User: What chemical problem does a binder face on this bacterial CHC2 zinc finger domain-containing protein?

Expert: The site, built largely from helices and loops, mixes greasy side chains with charges of both signs. A binder has to cover the former without leaving the latter buried and unpaired. All structures and changes in binding here are computed, and no measurement confirms them.

User: The target sequence is: MARIPDSEIERLRVEVSLARLVEASGVKLVQRGAEMVGACPFHADDTPSLSVSVAKNLFRCFGCDAGGGPIDWMMKREGVSFRHAVELLR

The starting nanobody is: QVQLVESGGGSVQAGGSLRLSCAASGNISLVLGMGWFRQGPGKEREGVASIITRNGKTYYTDSVKGRFTISQDNAKNTIYLQMNSLKPEDTAMYFCAGAPTSMVPRIDEDDFYYWGRGTQVTVSS

This is the structural model for those sequences.
Amino acid sequence: MARIPDSEIERLRVEVSLARLVEASGVKLVQRGAEMVGACPFHADDTPSLSVSVAKNLFRCFGCDAGGGPIDWMMKREGVSFRHAVELLR
Amino acid sequence: QVQLVESGGGSVQAGGSLRLSCAASGNISLVLGMGWFRQGPGKEREGVASIITRNGKTYYTDSVKGRFTISQDNAKNTIYLQMNSLKPEDTAMYFCAGAPTSMVPRIDEDDFYYWGRGTQVTVSS
């Protein structure tokens, strides 16, 4: 079980657009200043509680504990391990 | 590169307290979760506590709940383990560890990529 190189982790976090991943998974994002907001898919939520920072390439949810970068999004959205999420993003 | 350096270990009598520190340096943007593990004499290494760096959520193994507190100072890139009511069975080498994911609510060694060299805690009866 080979450890994923730090450079590959850094590359994916910078190069994979989180906003695109979020929209590809069916979440509509609306620009609100420096951030984009939408409905969080990880909990029952009729209010937009998901925030995506394009500059930091990170998300967080104000209604639940979901947050992180594109790898973390993939892990939680697909229900897969860190390693599997990395493979999906290559 | 990520470096993790533990400090604060030592010897203490049962019932005493110690506070461990772990400073992270280098490419700390890779570290989204941190935690403490320990390995007692003749035992497998086990998870003790973890914290998600972005929101401060913490997790503890059952044997330390109510006695140990993990905390963080993000301005210093440092986590702490406050260990109270220490018992001889807490004697172990304590390791600071870092994870490249914020999905660390379980204290699962496989999620932690970055490791310190350890600091010894010895609790005498």

Both are numbered sequentially, with no antibody scheme. Each substitution goes into the nanobody and is judged against the reference, the best design so far. Is predicted binding tighter or looser after p.Tyr113Leu?

Expert: Looser, so the starting design remains the reference. Tyr113, in CDR3, lies against the target's Arg3, Ile4, Ile9 and Phe82, and its backbone hydrogen-bonds to Arg3. With leucine, no reliable binding mode emerges. Leucine probably gives up the ring's broad surface without offering a polar interaction in exchange.

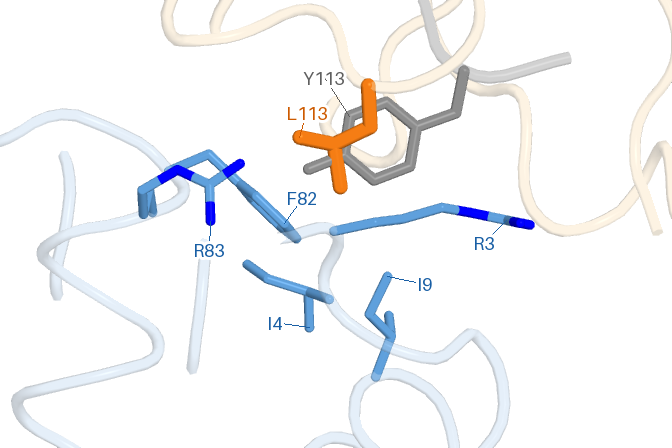
The site of p.Tyr113Leu, with the old side chain gray, the new one orange, and target residues including Arg3, Ile4, Ile9 and Phe82 blue. Dashes in these pictures mark polar contacts in a single prediction; the description keeps to bonds found in a majority of the models.

User: Could p.Pro100Gln, p.Thr101Phe, p.Ser102Arg and p.Met103Trp together weaken the interaction?

Expert: Yes, they likely weaken it greatly, and none is kept. In this CDR3 stretch, Pro100 rests on the target's Ile9 and Phe82, Thr101 and Ser102 hydrogen-bond to its Asp72, and Met103 touches its Met75. The variant cannot be placed with confidence. Every replacement is bigger, so crowding is plausible, but no single one can be blamed.

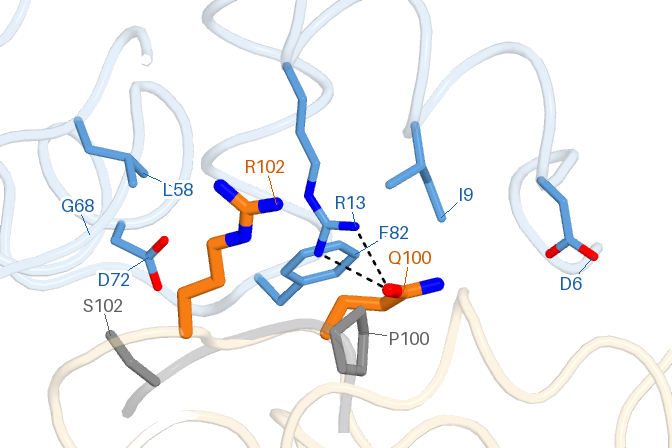
Substitutions p.Pro100Gln and p.Ser102Arg near target Ile9, Arg13, Asp72 and Phe82.

User: So if I introduce p.Leu32Glu, p.Arg54Ser, p.Met103Phe and p.Tyr113Asn, does predicted binding go down?

Expert: No, it goes up substantially, and this design becomes the reference. In CDR1, Leu32 merely leans on the target's Arg13, whereas Glu32 forms a salt bridge with it, albeit near the like-charged Asp72. Phe103 extends methionine's contact with target Met75 to Asp72 and Lys76. Asn113 covers less than tyrosine but hydrogen-bonds to the target backbone at Ile4. In CDR2, Ser54 gives up arginine's contacts with target Asp65 and Gly67.

Elsewhere, the binder's Asp110 and Asp111 gain hydrogen bonds to the backbone of target Arg83 and Phe82, respectively, while its Ser29, Leu30 and Lys57 lose contacts. The grip seems to shift toward CDR3, and the credit belongs to the set as a whole.

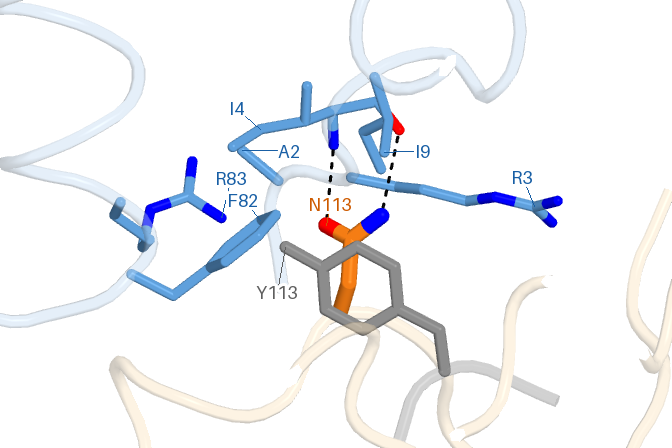
Substitution p.Tyr113Asn beside target Arg3, Ile4, Ile9 and Phe82.

User: Before I put p.Pro100Phe on the order sheet, tell me: is it expected to hurt binding?

Expert: Yes, predicted binding suffers badly, so proline stays. Besides nestling against the target's Ile9 and Phe82, Pro100 hydrogen-bonds through its backbone to Arg13. Phenylalanine yields no dependable complex. Its ring may be too large, and the loop also loses proline's rigidity.

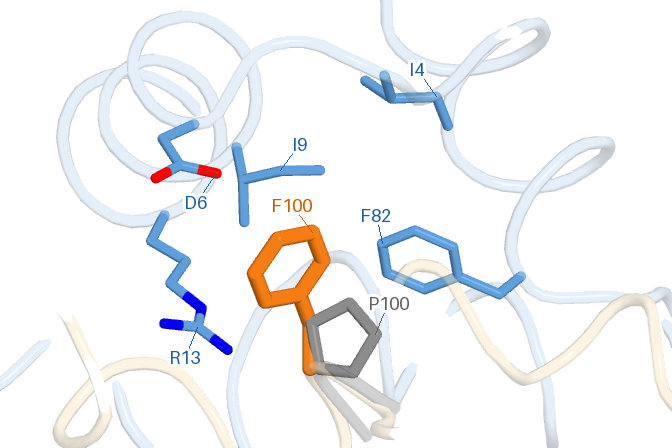
Substitution p.Pro100Phe among target Ile9, Arg13 and Phe82.

User: Is the nanobody predicted to be a worse binder after p.Asp108Arg than the reference is?

Expert: No, it is predicted to bind better, and Arg108 joins the reference. Neither side chain at this CDR3 position touches the target consistently, so the contacts do not explain the gain. Reversing the charge might alter the loop's shape or its longer-range electrostatics.

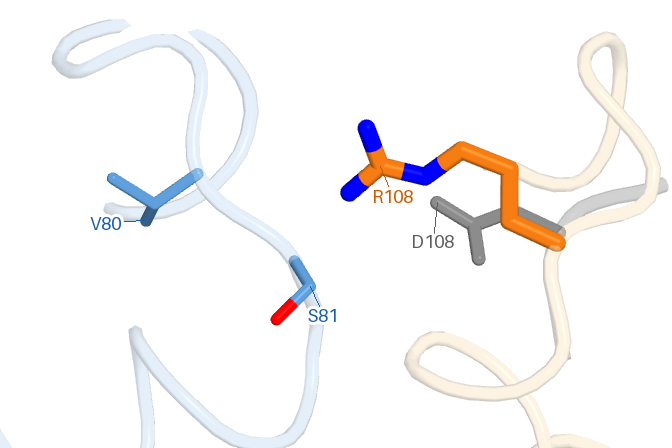
Substitution p.Asp108Arg with target Val80 and Ser81.

User: Tighter or looser after p.Asp111Glu?

Expert: Much looser, by prediction, so aspartate is retained. Asp111, in CDR3, hydrogen-bonds to the target's backbone at Phe82, and with glutamate the binding mode becomes uncertain. The charge is the same, which points to reach: an extra methylene may carry the carboxylate past its partner.

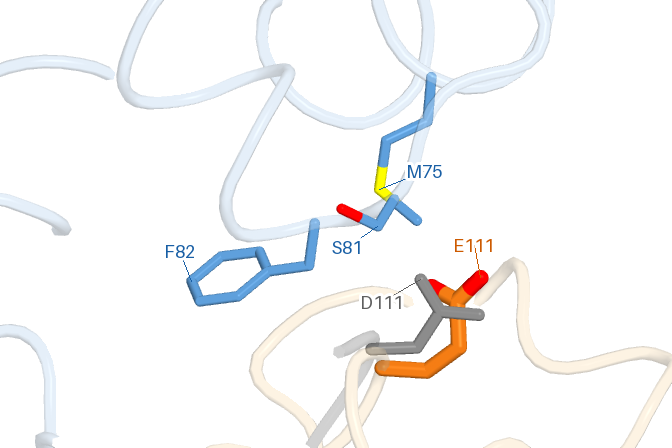
Substitution p.Asp111Glu near target Met75, Ser81 and Phe82.

User: Could p.Pro100Leu weaken the interaction?

Expert: Yes, it likely weakens it severely, and the reference stands. Leucine could in principle suit the target's greasy Ile9 and Phe82, yet no convincing arrangement replaces proline's contacts with them and Arg13. Hydrophobicity alone is apparently not enough here.

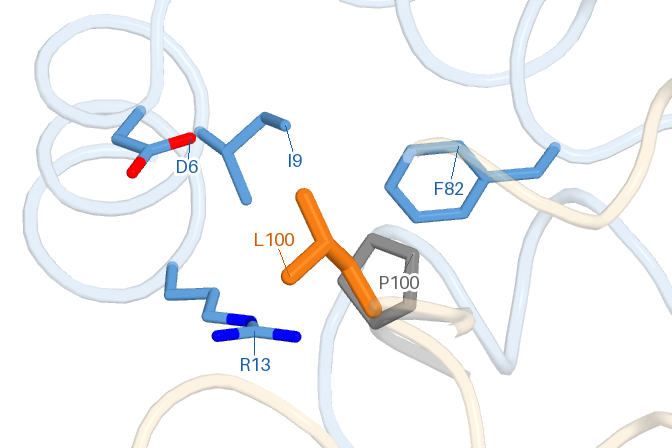
Substitution p.Pro100Leu with target Asp6, Ile9, Arg13 and Phe82.

User: If I introduce p.Ser29Ala, p.Leu30Asp, p.Phe103Leu and p.Asn113Lys, does predicted binding go down?

Expert: Yes, it drops steeply, and all are discarded. Ser29 has no lasting contact to lose, but Leu30 lies against the target's Asp6 and Glu10, Phe103 covers its Asp72, Met75 and Lys76, and Asn113 bonds to its Ile4 backbone. The variant has no trustworthy placement. Putting Asp30 beside acidic target residues could be repulsive, though the other substitutions may matter as much.

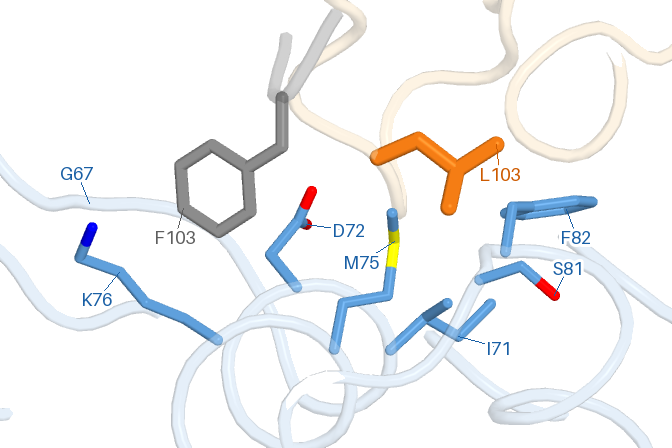
Substitution p.Phe103Leu, with the variant laid onto the earlier design's pose, near target Asp72, Met75 and Lys76.

User: Before I order p.Pro100Tyr, is it expected to hurt binding?

Expert: Yes, the predicted loss is large, and Pro100 remains. Proline's fit against target Ile9 and Phe82 gives way to an ill-defined complex. As with phenylalanine and leucine, the likely trouble is extra bulk, lost backbone constraint, or both.

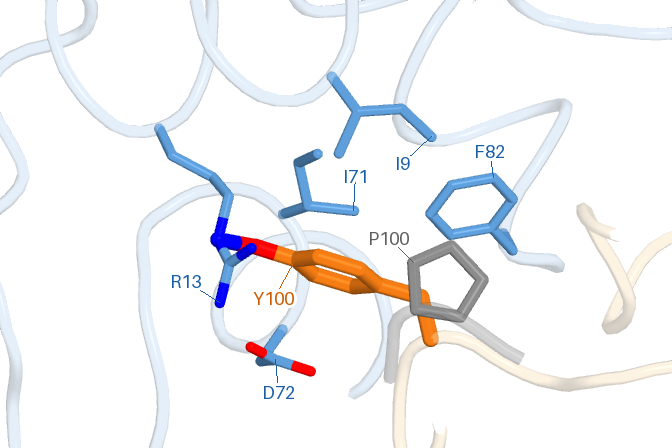
Substitution p.Pro100Tyr surrounded by target Ile9, Arg13, Asp72 and Phe82.

User: Does p.Leu30Tyr make a worse binder than the reference?

Expert: Yes, it is predicted to bind worse, so leucine stays. Leu30, in CDR1, touches the target's Asp6 and Glu10, while tyrosine reaches only Asp6. The binder's Asn27 also loses its hydrogen bond to Glu10, and its Phe103 slips off target Asp72. Although binder Asp110 gains a backbone bond to target Phe82, the long, hydroxyl-tipped side chain seems to disturb the overall fit.

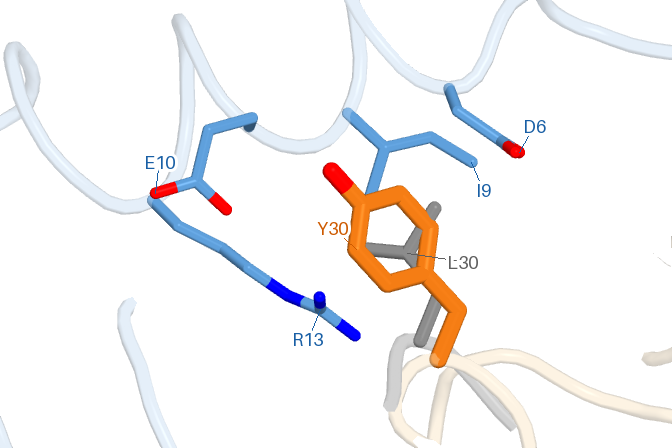
Substitution p.Leu30Tyr beside target Asp6, Ile9, Glu10 and Arg13.

User: Tighter or looser after p.Glu32Met, p.Pro100Gly, p.Phe103Met and p.Asp110Asn?

Expert: Far looser in the prediction, and none carries forward. Met32 touches the target's Arg13 but cannot form a salt bridge. Gly100 keeps the backbone bond to Arg13 while losing contact with Ile9 and Phe82. Met103 meets the same target residues as phenylalanine, and Asn110 keeps the backbone bond to Arg83 but leaves Ser81. The lost charge pair and the uncovered greasy patch are reasonable suspects, though neither is isolated.

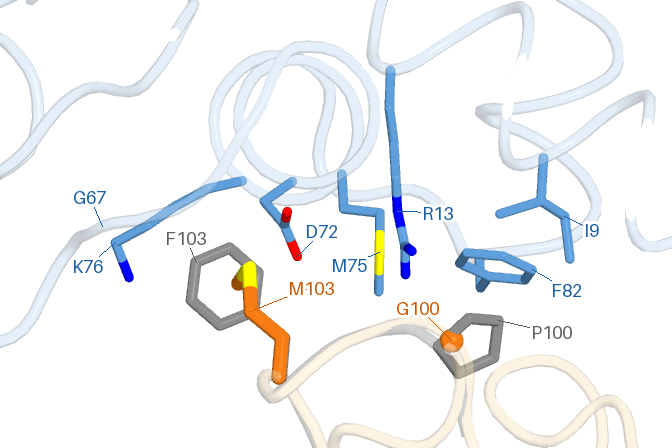
Substitutions p.Phe103Met and p.Pro100Gly with target Ile9, Arg13, Met75 and Phe82.

User: Could p.Asn113Asp weaken the interaction?

Expert: Yes, it likely weakens it sharply, so asparagine is kept. Asn113 hydrogen-bonds to the target's Ile4 backbone and touches Ile4 and Phe82, whereas aspartate gives no credible complex. The shapes are nearly identical, so the cost probably comes from losing the amide's hydrogen-bond donor or pressing a charge against nonpolar side chains.

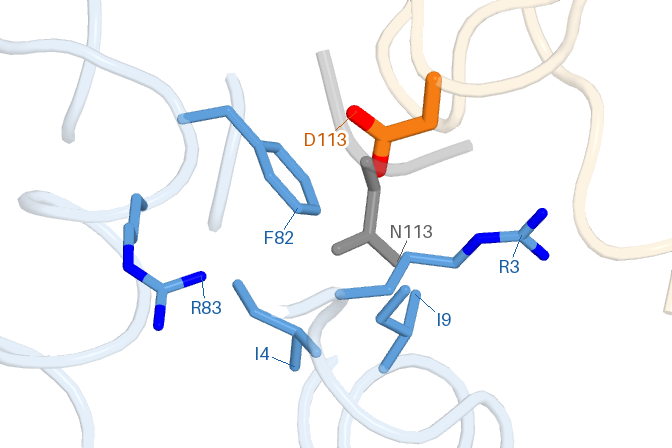
Substitution p.Asn113Asp near target Arg3, Ile4 and Phe82.

User: So with p.Ser29Thr, p.Glu32Met, p.Asp110Tyr and p.Asn113Phe, does predicted binding go down?

Expert: Yes, it falls a long way, and the reference is unchanged. Ser29 is not steadily engaged, but Glu32 pairs with the target's Arg13, and Asp110 and Asn113 bond to its backbone at Arg83 and Ile4. Where the variant sits is unclear. Swapping polar anchors for larger, greasier residues may be costly, but their shares cannot be separated.

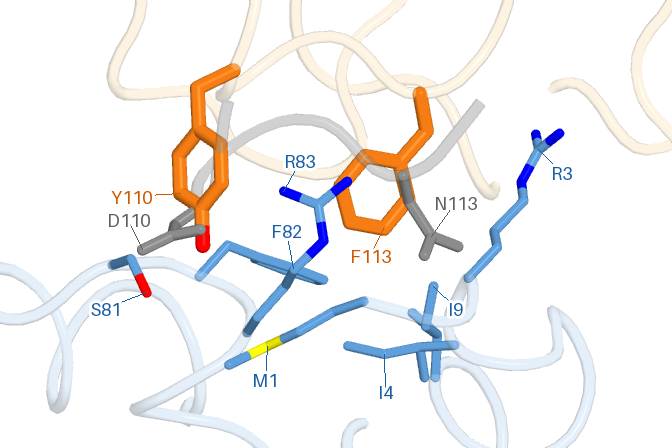
Substitutions p.Asn113Phe and p.Asp110Tyr with target Ile4, Ser81, Phe82 and Arg83.

User: Before p.Ile28Thr, p.Leu30Arg, p.Thr101Gly and p.Arg108Thr go on the order sheet, are they expected to hurt binding?

Expert: Yes, predicted binding suffers heavily, and the set is dropped. Positions 28 and 108 make no persistent contact before or after. Arg30 gains a salt bridge to the target's Glu10 but approaches its positive Arg13. Gly101 only grazes target Arg13 and Asp72, giving up threonine's hydrogen bond to Asp72 and its packing against Met75 and Phe82. The binder also loses the Glu32 salt bridge, the Asn27 bond to Glu10 and the Phe103 contact with Lys76. A new charge pair evidently need not repay what is lost around it.

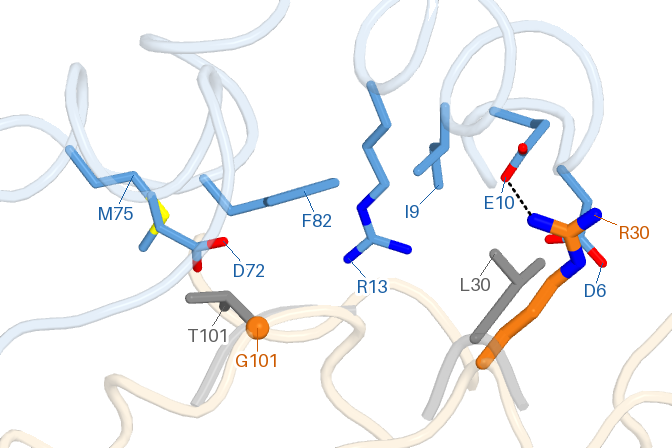
Substitutions p.Leu30Arg and p.Thr101Gly near target Glu10, Arg13, Asp72 and Phe82.

User: Is the binder worse than the reference after p.Pro105Asp?

Expert: No, it is predicted to bind better, and this becomes the reference. Neither residue at this CDR3 position holds on to the target. However, the binder's Arg108 now hydrogen-bonds to the backbone of target Val80 and lies against Ser81. Replacing proline may let the loop settle differently, an indirect benefit.

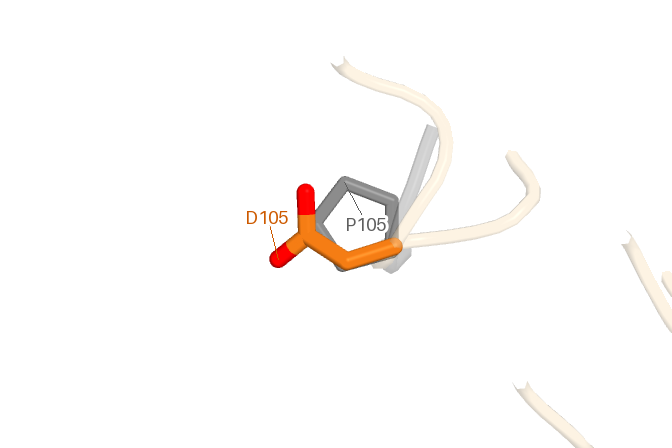
Substitution p.Pro105Asp, with no target residue close enough to be drawn.

User: Tighter or looser after p.Leu30Phe?

Expert: Neither, really: predicted binding is about the same, so the reference keeps leucine. Phenylalanine retains the contact with target Asp6 and trades Glu10 for Ile9. Since this ring is tolerated, tyrosine's difficulty probably lies in its hydroxyl.

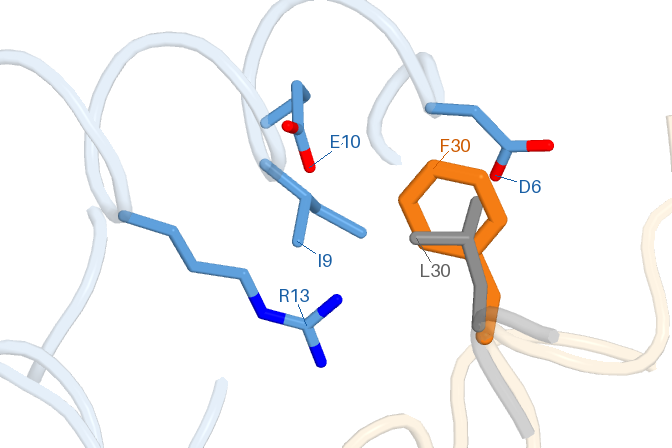
Substitution p.Leu30Phe with target Asp6, Ile9, Glu10 and Arg13.

User: Which design comes out best overall?

Expert: The one carrying p.Leu32Glu, p.Arg54Ser, p.Met103Phe, p.Pro105Asp, p.Asp108Arg and p.Tyr113Asn. It is predicted to bind far better than the start, with a confidently modelled interface.

Its sequence is: QVQLVESGGGSVQAGGSLRLSCAASGNISLVEGMGWFRQGPGKEREGVASIITSNGKTYYTDSVKGRFTISQDNAKNTIYLQMNSLKPEDTAMYFCAGAPTSFVDRIREDDFNYWGRGTQVTVSS

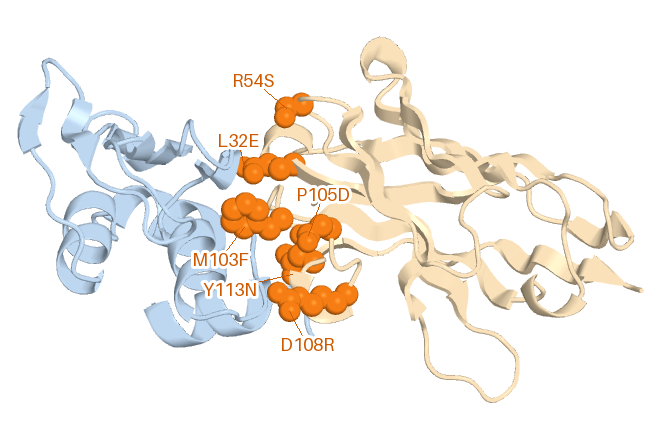
The whole final complex, with the target pale blue, the binder pale orange and side chains that differ from the start as orange spheres.

User: What does this target want from a binder?

Expert: The predictions favor a closely fitted CDR3. At its center, compact Pro100 covers the target's Ile9 and Phe82, Thr101 bonds to Asp72, and Phe103 lies over Met75. Around them, polar residues engage the target's backbone: Arg108 at Val80, Asp110 at Arg83, the short carboxylate of Asp111 at Phe82, and the neutral amide of Asn113 at Ile4. The binder's Tyr114 adds a hydrogen bond to target Asp6, and Asp105 seems to help indirectly.

In CDR1, they favor a nonpolar leucine or phenylalanine at 30 and an acidic Glu32 facing the target's Arg13, although Glu32, like Thr101 and Phe103, is never varied alone.

They argue against bulk at binder position 100, a longer acid at 111, aspartate or leucine at 113, and tyrosine at 30. Even seemingly conservative substitutions can be costly where a side chain has to meet the target's backbone.